# Reading an antibody interface on a Deinococcus DUF4258 protein

A phenylalanine sits in a loop between a helix and a strand of the target, a DUF4258 domain-containing protein from Deinococcus. The binder is an antibody Fv. Every structure and binding outcome here is computed, and nothing has been measured.

Target: MNAAFDFTTEAVLDWEIEQIHRALDQGQLLFSRHALNELFNDALTEDEALDAISFYDHVSKDFPNNEQGRAAGINFEQTVERGTLRVKVGWRGNYLVITSMIL

Starting binder: VH: QVQLVESGGGVVQPGRSLRLSCAASGFTFSSYYMHWVRQAPGKGLEWVAIILGYVNKKYYADSVKGRFTISRDNSKNTLHLQMNSLRAEDTAIYYCAREPYYQDGNTISVTSLVWGQGTTVTVSS VL: QSVLTQPPSVSEAPRQRVTISCSGSSSYIARLSINWYQQFPGKAPKLLIYYNNKRASGVSDRFSGSKSGTSASLAISGLQSEDEAYYYCAARDSSLKRWVFGGGTKLTVL

A model of the two together, with the target as the first chain:
Amino acid sequence: MNAAFDFTTEAVLDWEIEQIHRALDQGQLLFSRHALNELFNDALTEDEALDAISFYDHVSKDFPNNEQGRAAGINFEQTVERGTLRVKVGWRGNYLVITSMIL
Amino acid sequence: QVQLVESGGGVVQPGRSLRLSCAASGFTFSSYYMHWVRQAPGKGLEWVAIILGYVNKKYYADSVKGRFTISRDNSKNTLHLQMNSLRAEDTAIYYCAREPYYQDGNTISVTSLVWGQGTTVTVSS
Amino acid sequence: QSVLTQPPSVSEAPRQRVTISCSGSSSYIARLSINWYQQFPGKAPKLLIYYNNKRASGVSDRFSGSKSGTSASLAISGLQSEDEAYYYCAARDSSLKRWVFGGGTKLTVL
């Protein structure tokens, strides 16, 4: 059982998505304080962010980039009426966390 | 070598039930969202239902809500459609469909539907 | 009642070019990726075009797709009698959690 994403490969792997989806199904997918602020700024609900993870059109992997402060993670993009919602999930300690979102 | 083989179709009276099955092979079944799509005689394609791969979420067309149940058994690579309270307008070929994705670099994109050959349901007196 | 509207039929002479339109509200077409499926009588649909303009593996370059803000189109050049079939546009609408299909267009090669 893998508790982290595989950054030795560029591709998004099926088990990486499965980890996130299982956490979602078990109610174990947390929101960071930063992500909660982004929800309020964009007038989004938590459920709308979670829907993007279930009903994505695209999934992409962000590699660690300490020089730019970009967090590593898996992005889920969903086209919705208001535009494209992009939700990033990353590991924080032993927990999968929604770390940011952009609308 | 992706194969989707539907079965369980037949002729039934209105108000009865049927259970359709779809045997899947040639891919990792649990990774893929699966659909049922139907086509009435001489008519167009109508989406019926979706079930997600790793989570127990299901969604239905309004015309079948409350009467049809989609399910999957990932250990047996099978998709099912339980059809209750059948009506004449449910007469159709029912296709099992897989939702593949395209991997390009660091991105997966959901692309299309890959179809089985269908199983025929006829609802008549 | 289809969200995606197609003409019921089109016809054209052999070796000519035909286009089949797929329309909806401009915001709807603009935000969705359009697929095109070919279906012969008694057969399952076959993917021709995905993501508006990408040909599926093994599909002849006589088939092409395009999308503008208000509509999508399938073009078939060098028409052959074996191109007689029904053609459906379709889109995955992730916000509605479903696939939507156009009503289909019957192509007749004269």

Binder residues are marked HC (heavy chain) or LC (light chain) and numbered sequentially along each chain; unmarked residues are the target's. Each variant is compared with the parent sequence, the best design so far.

## Variant 1

HC Lys57 in CDR-H2 grazes Asp51 and Ser54, and HC Gly105 in CDR-H3 grazes Glu10 and Ala11. What consequence do tyrosine in place of HC Lys57 and histidine in place of HC Gly105 have for binding?

Prediction: Binding becomes much weaker. No reliable complex emerges. Losing a positive charge near Asp51 or crowding the glycine's position could be responsible.

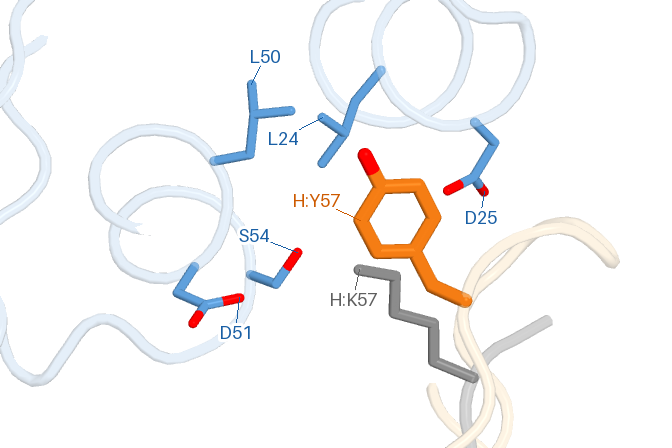
Tyrosine in place of HC Lys57 near Asp51 and Ser54, with the old side chain gray, the new one orange and target residues blue. Only one of the repeated predictions is pictured each time, with dashes for its possible hydrogen bonds; a bond that most other predictions lack is treated as absent in the text.

## Variant 2

HC Ile108 in CDR-H3 rests on Val12 and pairs backbones with Val59; LC Asn53 in CDR-L2 has no lasting contact. What do leucine in place of HC Ile108 and aspartate in place of LC Asn53 do to affinity?

Prediction: They raise it, and this becomes the parent sequence. Leucine keeps both contacts and also packs against Val59, plausibly suiting this hydrophobic patch. The aspartate stays off the target, though either mutation could contribute.

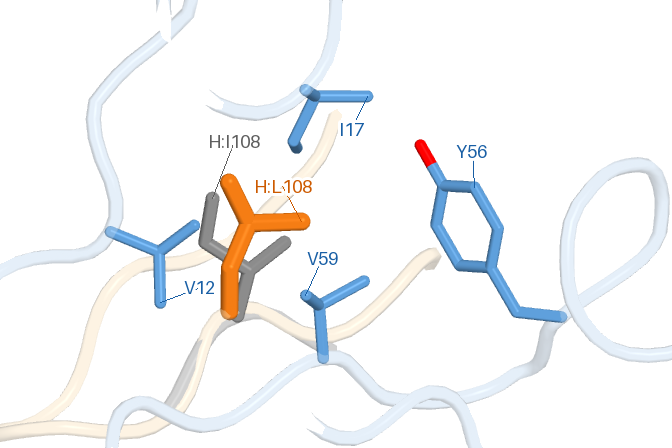
Leucine in place of HC Ile108, with Val12 and Val59.

## Variant 3

HC Val55 in CDR-H2 leans on His21, while HC Val110 in CDR-H3 touches Tyr56 and pairs backbones with Asp57. Do alanine in place of HC Val55 and serine in place of HC Val110 bring stronger binding?

Prediction: No, binding weakens sharply. Alanine only brushes Asp25, serine holds no contact, and HC Leu52 leaves Phe55. Both smaller side chains probably offer too little nonpolar surface.

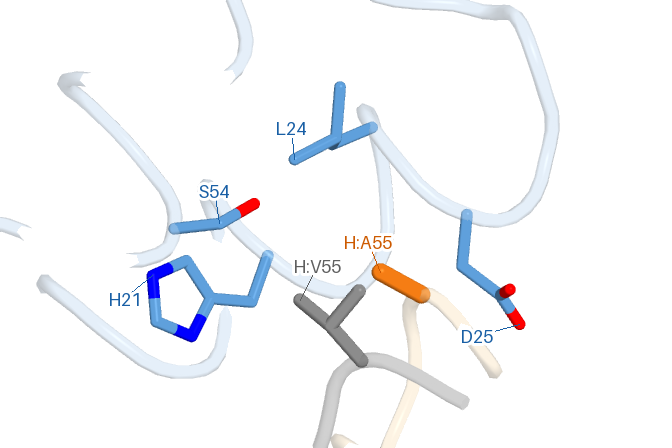
Alanine in place of HC Val55, with His21, Leu24 and Asp25.

## Variant 4

HC Ser109 hydrogen-bonds to His58, and LC Tyr51 packs against the same histidine. Is binding lost with phenylalanine in place of each?

Prediction: Yes, it declines steeply. The complex cannot be modelled with confidence. Both mutations remove a hydroxyl, and an extra ring may crowd His58.

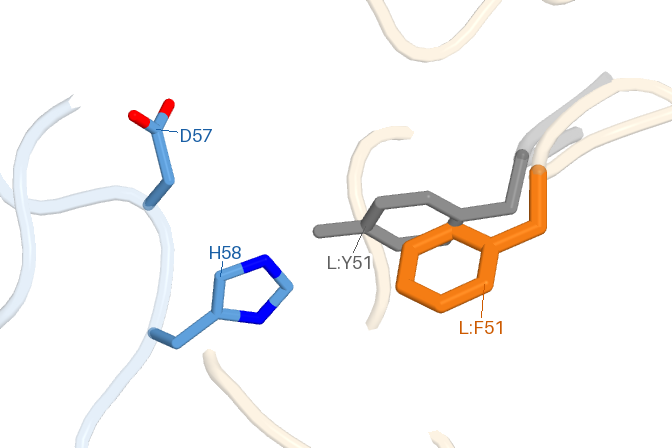
Phenylalanine in place of LC Tyr51, overlaid on the parent's pose beside Asp57 and His58.

## Variant 5

In CDR-H3, HC Pro100 has no stable contact, while HC Leu108 touches Val12 and Val59. Is complex formation favoured or disfavoured by threonine in place of HC Pro100 and isoleucine in place of HC Leu108?

Prediction: Favoured, and this becomes the parent sequence. The restored isoleucine keeps leucine's contacts, and threonine makes none. HC Tyr54 gains packing on Asp14, while HC Lys57 loses a salt bridge to Asp51. Removing proline may let the loop settle better, but the contacts do not establish this.

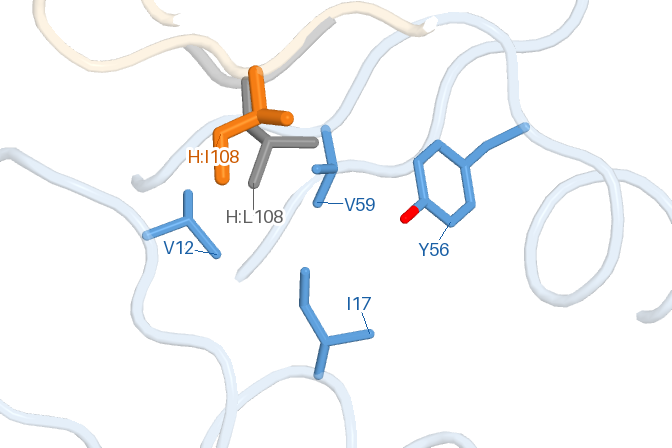
Isoleucine in place of HC Leu108, with Val12 and Val59.

## Variant 6

HC Val110 pairs backbones with Asp57; LC Lys97 in CDR-L3 lies against Phe55 and forms a salt bridge with Asp51. If proline in place of HC Val110 and tyrosine in place of LC Lys97 were the only differences, would binding remain the same?

Prediction: No, it would decrease greatly. No dependable pose appears. Proline lacks the backbone NH used in strand pairing, and tyrosine cannot form the salt bridge.

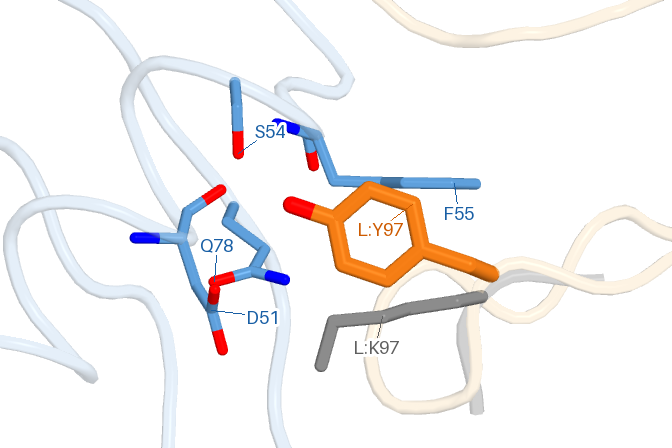
Tyrosine in place of LC Lys97, overlaid on the parent's pose near Asp51 and Phe55.

## Variant 7

LC Arg31 in CDR-L1 rests on Thr79, and LC Lys97 meets Asp51 and Phe55. What consequence do histidine in place of LC Arg31 and asparagine in place of LC Lys97 have?

Prediction: Binding becomes weaker. Histidine hardly reaches Thr79, and asparagine keeps Phe55 but loses Asp51. HC Lys57 regains that salt bridge, while HC Tyr54 leaves Asp14. Long, positive side chains seem better suited here.

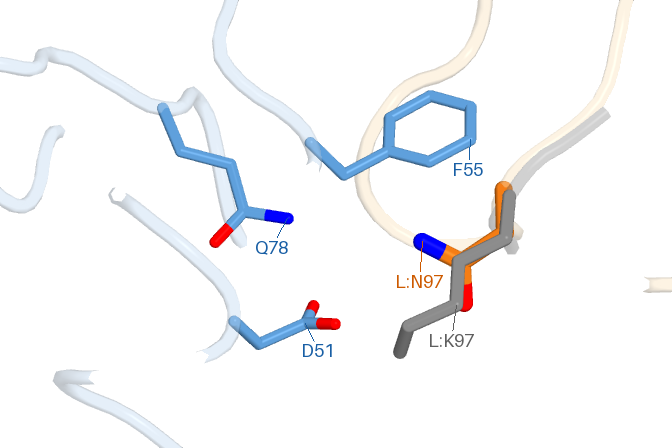
Asparagine in place of LC Lys97, with Asp51 and Phe55.

## Variant 8

HC Tyr33 in CDR-H1 packs on Ser54 and hydrogen-bonds to its backbone; HC Ser109 bonds to His58. What do arginine in place of HC Tyr33 and glutamine in place of HC Ser109 do to affinity?

Prediction: They reduce it. Arginine bonds to the backbones of Ser54 and Tyr56 without the ring's packing, and glutamine touches His58 without bonding. Contacts around Phe55 reshuffle, suggesting that the longer side chains disturb the fit.

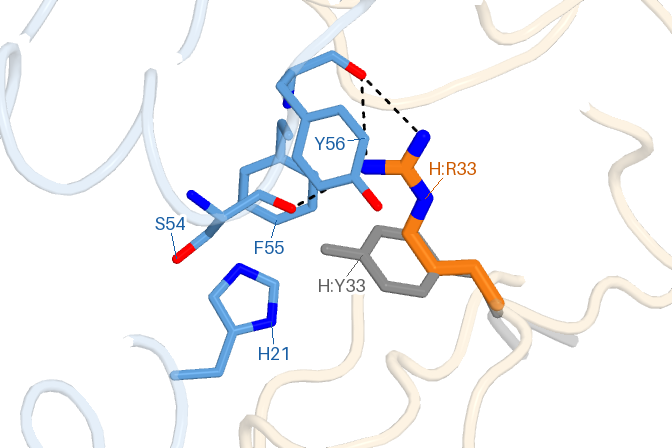
Arginine in place of HC Tyr33, with Ser54, Phe55 and Tyr56.

## Variant 9

HC Tyr33 holds Ser54, and HC Leu52 in CDR-H2 covers Ser54 and Phe55. Do threonine in place of HC Tyr33 and phenylalanine in place of HC Leu52 bring stronger binding?

Prediction: No, binding weakens. Phenylalanine keeps leucine's contacts, but threonine loses Ser54, probably being too short. New packing by LC Tyr28 on Thr79, Val80 and Glu81 does not compensate.

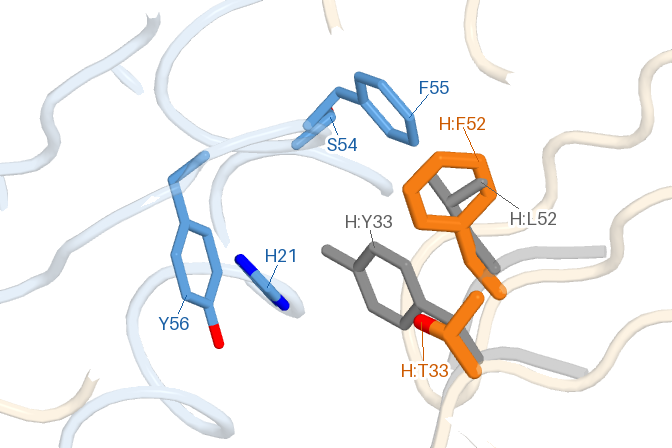
Phenylalanine in place of HC Leu52 and threonine in place of HC Tyr33, with Ser54 and Phe55.

## Variant 10

Neither HC Asp104 in CDR-H3 nor LC Lys54 in CDR-L2 stays in touch with the target. Is binding lost with glutamate in place of each?

Prediction: No, it is roughly preserved, and the parent sequence stays. Neither glutamate engages the target, which probably explains why even a charge reversal is tolerated.

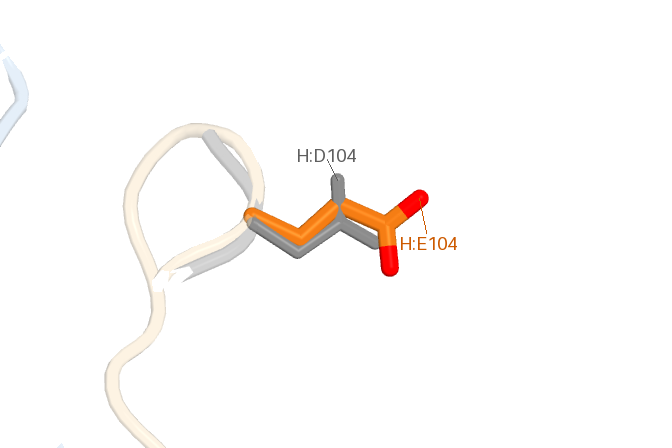
Glutamate in place of HC Asp104, with no target residue close enough to draw.

## Variant 11

HC Gly105 skims Glu10 and Ala11, and LC Ser95 in CDR-L3 touches Val80. Is complex formation favoured or disfavoured by methionine in place of HC Gly105 and valine in place of LC Ser95?

Prediction: Strongly disfavoured. Valine still meets Val80, methionine finds no partner, and CDR-H2 loses contacts with Asp14 and Leu24. The local contacts explain little; CDR-H3 may need glycine's backbone freedom.

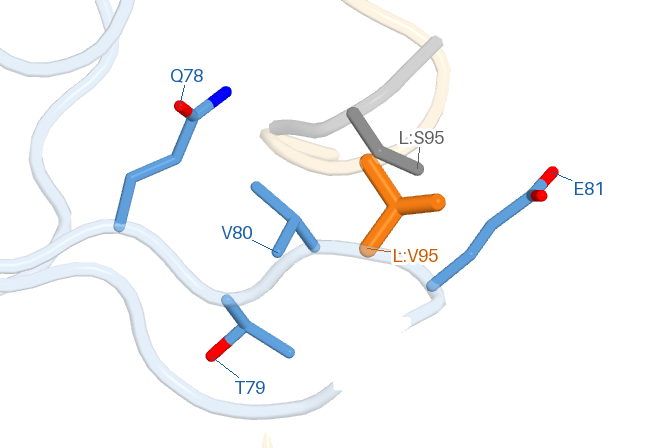
Valine in place of LC Ser95, with Thr79, Val80 and Glu81.

## Variant 12

HC Gly105 lies near Glu10 and Ala11. LC Ser94 in CDR-L3 touches Phe55 and hydrogen-bonds with Asp57, Gln78 and the Thr79 backbone. With alanine in place of HC Gly105 and arginine in place of LC Ser94, would binding remain the same?

Prediction: No, it would fall sharply. No trustworthy complex forms. Arginine probably overfills the serine's polar niche, although losing glycine could also be costly.

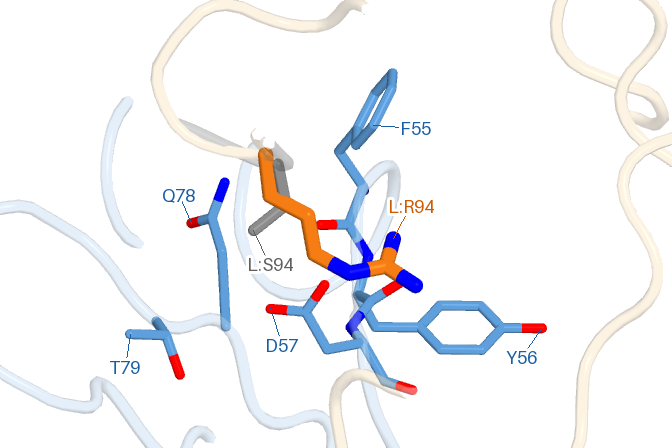
Arginine in place of LC Ser94, overlaid on the parent's pose among Phe55, Asp57, Gln78 and Thr79.

## Variant 13

HC Ser31 in CDR-H1 grazes Asp14, and HC Val55 now nestles against His21, Leu24 and Ser54. What consequence do aspartate in place of HC Ser31 and phenylalanine in place of HC Val55 have?

Prediction: Binding becomes weaker. Aspartate sits close to Asp14 and Glu18, where like charges should repel. Phenylalanine loses all of valine's contacts, perhaps because it is too large.

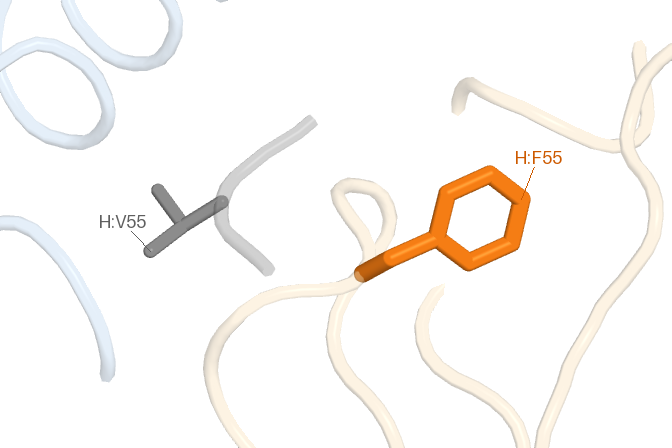
Phenylalanine in place of HC Val55, with the old binder overlaid on the new pose and no target residue close enough to draw.

## Variant 14

HC Tyr54 in CDR-H2 bonds to Asp14 and lies along Glu18, His21 and Arg22; LC Ser94 bonds with Asp57, Gln78 and Thr79. What do glutamate in place of HC Tyr54 and phenylalanine in place of LC Ser94 do to affinity?

Prediction: They reduce it greatly. The model finds no convincing pose. Glutamate would face two acidic helix residues, and phenylalanine would bring bulk without serine's hydroxyl.

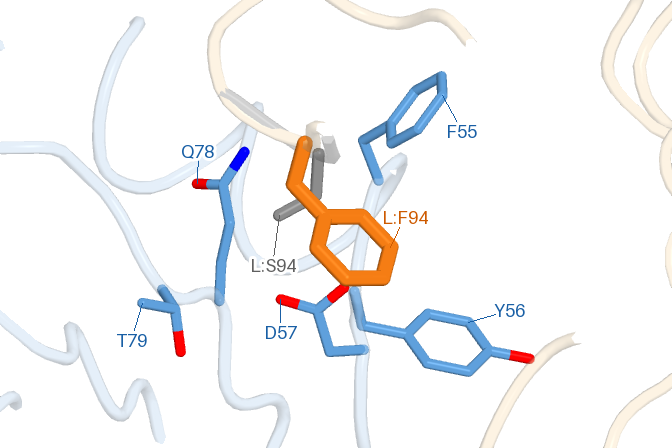
Phenylalanine in place of LC Ser94, overlaid on the parent's pose among Phe55, Asp57, Gln78 and Thr79.

## Variant 15

HC Ser31 just reaches Asp14, and LC Arg98 in CDR-L3 just reaches Phe55. Do glycine in place of HC Ser31 and phenylalanine in place of LC Arg98 bring stronger binding?

Prediction: No, binding about matches the parent sequence, which stays. Neither newcomer holds a contact, and CDR-L1 gains some packing as CDR-H2 loses some. The original glancing contacts apparently contribute little.

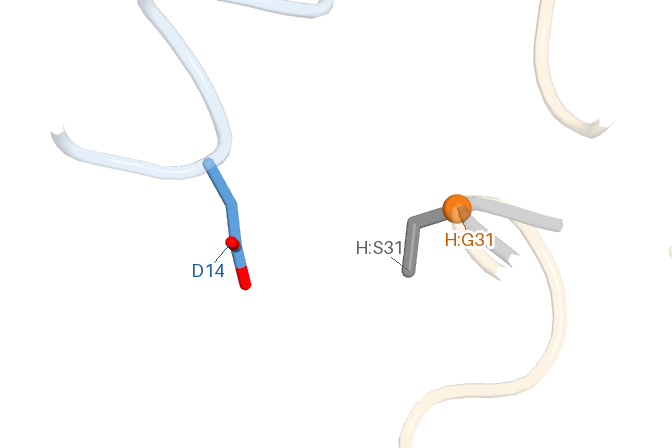
Glycine in place of HC Ser31, with Asp14.

## Variant 16

HC Gly53 in CDR-H2 and LC Tyr28 in CDR-L1 have no persistent contacts. Is binding lost with leucine in place of HC Gly53 and aspartate in place of LC Tyr28?

Prediction: Yes, it declines. Aspartate stays off the target. Leucine reaches His21, but HC Val55 loses that histidine and HC Tyr54 leaves Asp14 while gaining Asp25. The added bulk may displace CDR-H2 along the helix.

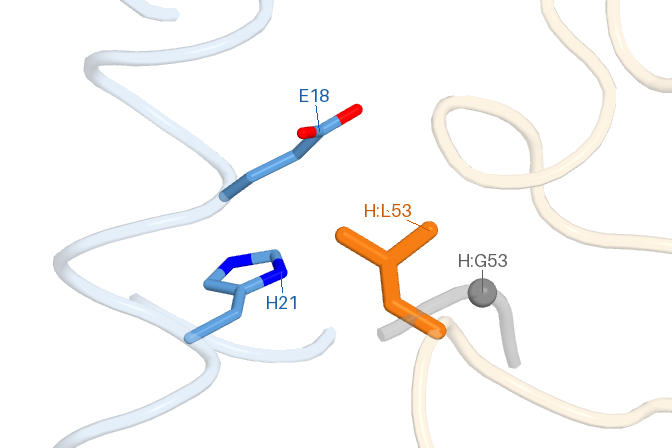
Leucine in place of HC Gly53, with Glu18 and His21.

## Variant 17

HC Tyr33 holds Ser54, and HC Val110 meets Tyr56 and the Asp57 backbone. Is complex formation favoured or disfavoured by aspartate in place of HC Tyr33 and proline in place of HC Val110?

Prediction: Strongly disfavoured. The binder adopts a different pose, with neither new residue engaged. Losing the ring and the strand pairing together probably undoes the original arrangement.

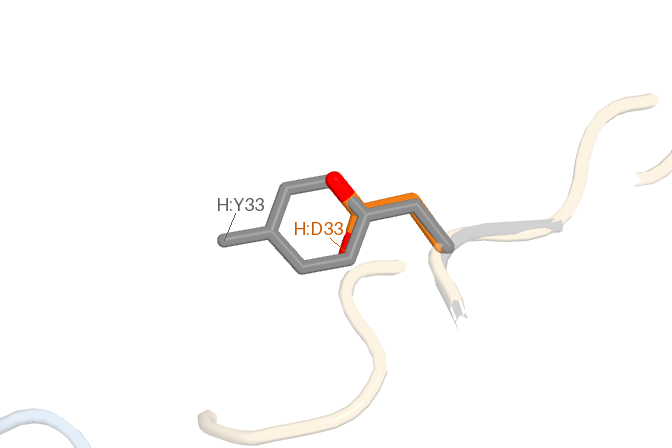
Aspartate in place of HC Tyr33, with the old binder overlaid on the new pose and no target residue close enough to draw.

## Variant 18

HC Tyr33 packs and bonds at Ser54, and LC Arg31 rests on Thr79. With glycine in place of HC Tyr33 and lysine in place of LC Arg31, would binding remain the same?

Prediction: No, it would decrease. Lysine keeps Thr79, but glycine touches nothing and HC Tyr54 leaves Asp14. The missing tyrosine is the likelier cause.

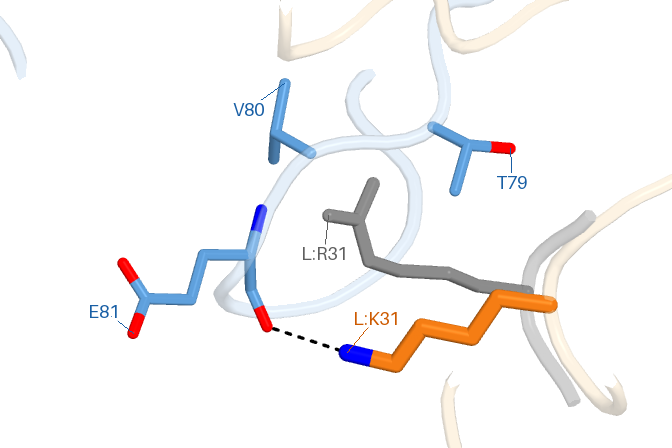
Lysine in place of LC Arg31, with Thr79, Val80 and Glu81.

## The best design and what the target wants

Variant 5 is the best design, with a confidently modelled interface and predicted binding far better than the start. It carries just two mutations, threonine in place of HC Pro100 and aspartate in place of LC Asn53. Neither steadily touches the target, so their effect is presumably indirect.

Final binder: VH: QVQLVESGGGVVQPGRSLRLSCAASGFTFSSYYMHWVRQAPGKGLEWVAIILGYVNKKYYADSVKGRFTISRDNSKNTLHLQMNSLRAEDTAIYYCARETYYQDGNTISVTSLVWGQGTTVTVSS VL: QSVLTQPPSVSEAPRQRVTISCSGSSSYIARLSINWYQQFPGKAPKLLIYYNDKRASGVSDRFSGSKSGTSASLAISGLQSEDEAYYYCAARDSSLKRWVFGGGTKLTVL

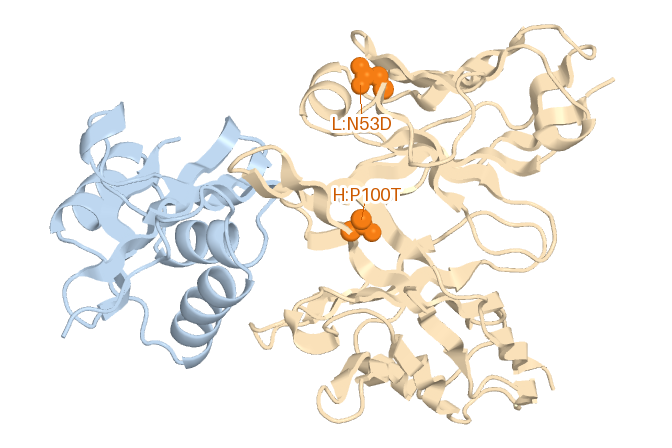
The final complex, with the target pale blue, the binder pale orange and side chains that differ from the start as orange spheres.

Because mutations come in pairs, single-position preferences are inferences. The predictions favour a CDR-H3 that pairs backbones with Asp57, Val59 and Lys61, using isoleucine or leucine at HC 108, serine at HC 109 for His58, and valine at HC 110. Around Phe55, they favour nonpolar packing from HC Ile50, HC Leu52 and HC Tyr59, with HC Tyr33 holding Ser54. The helix bearing His21 suits the ring of HC Tyr54 and the compact HC Val55. In the light chain, the favoured arrangement has LC Ser94 in its polar niche, LC Arg92 paired with Asp57, and LC Lys97 paired with Asp51.

The predictions disfavour proline at HC 110, bulk at LC 94 or HC 109, acidic side chains facing Asp14 and Glu18, and replacing HC Tyr33, HC Gly53 or HC Gly105.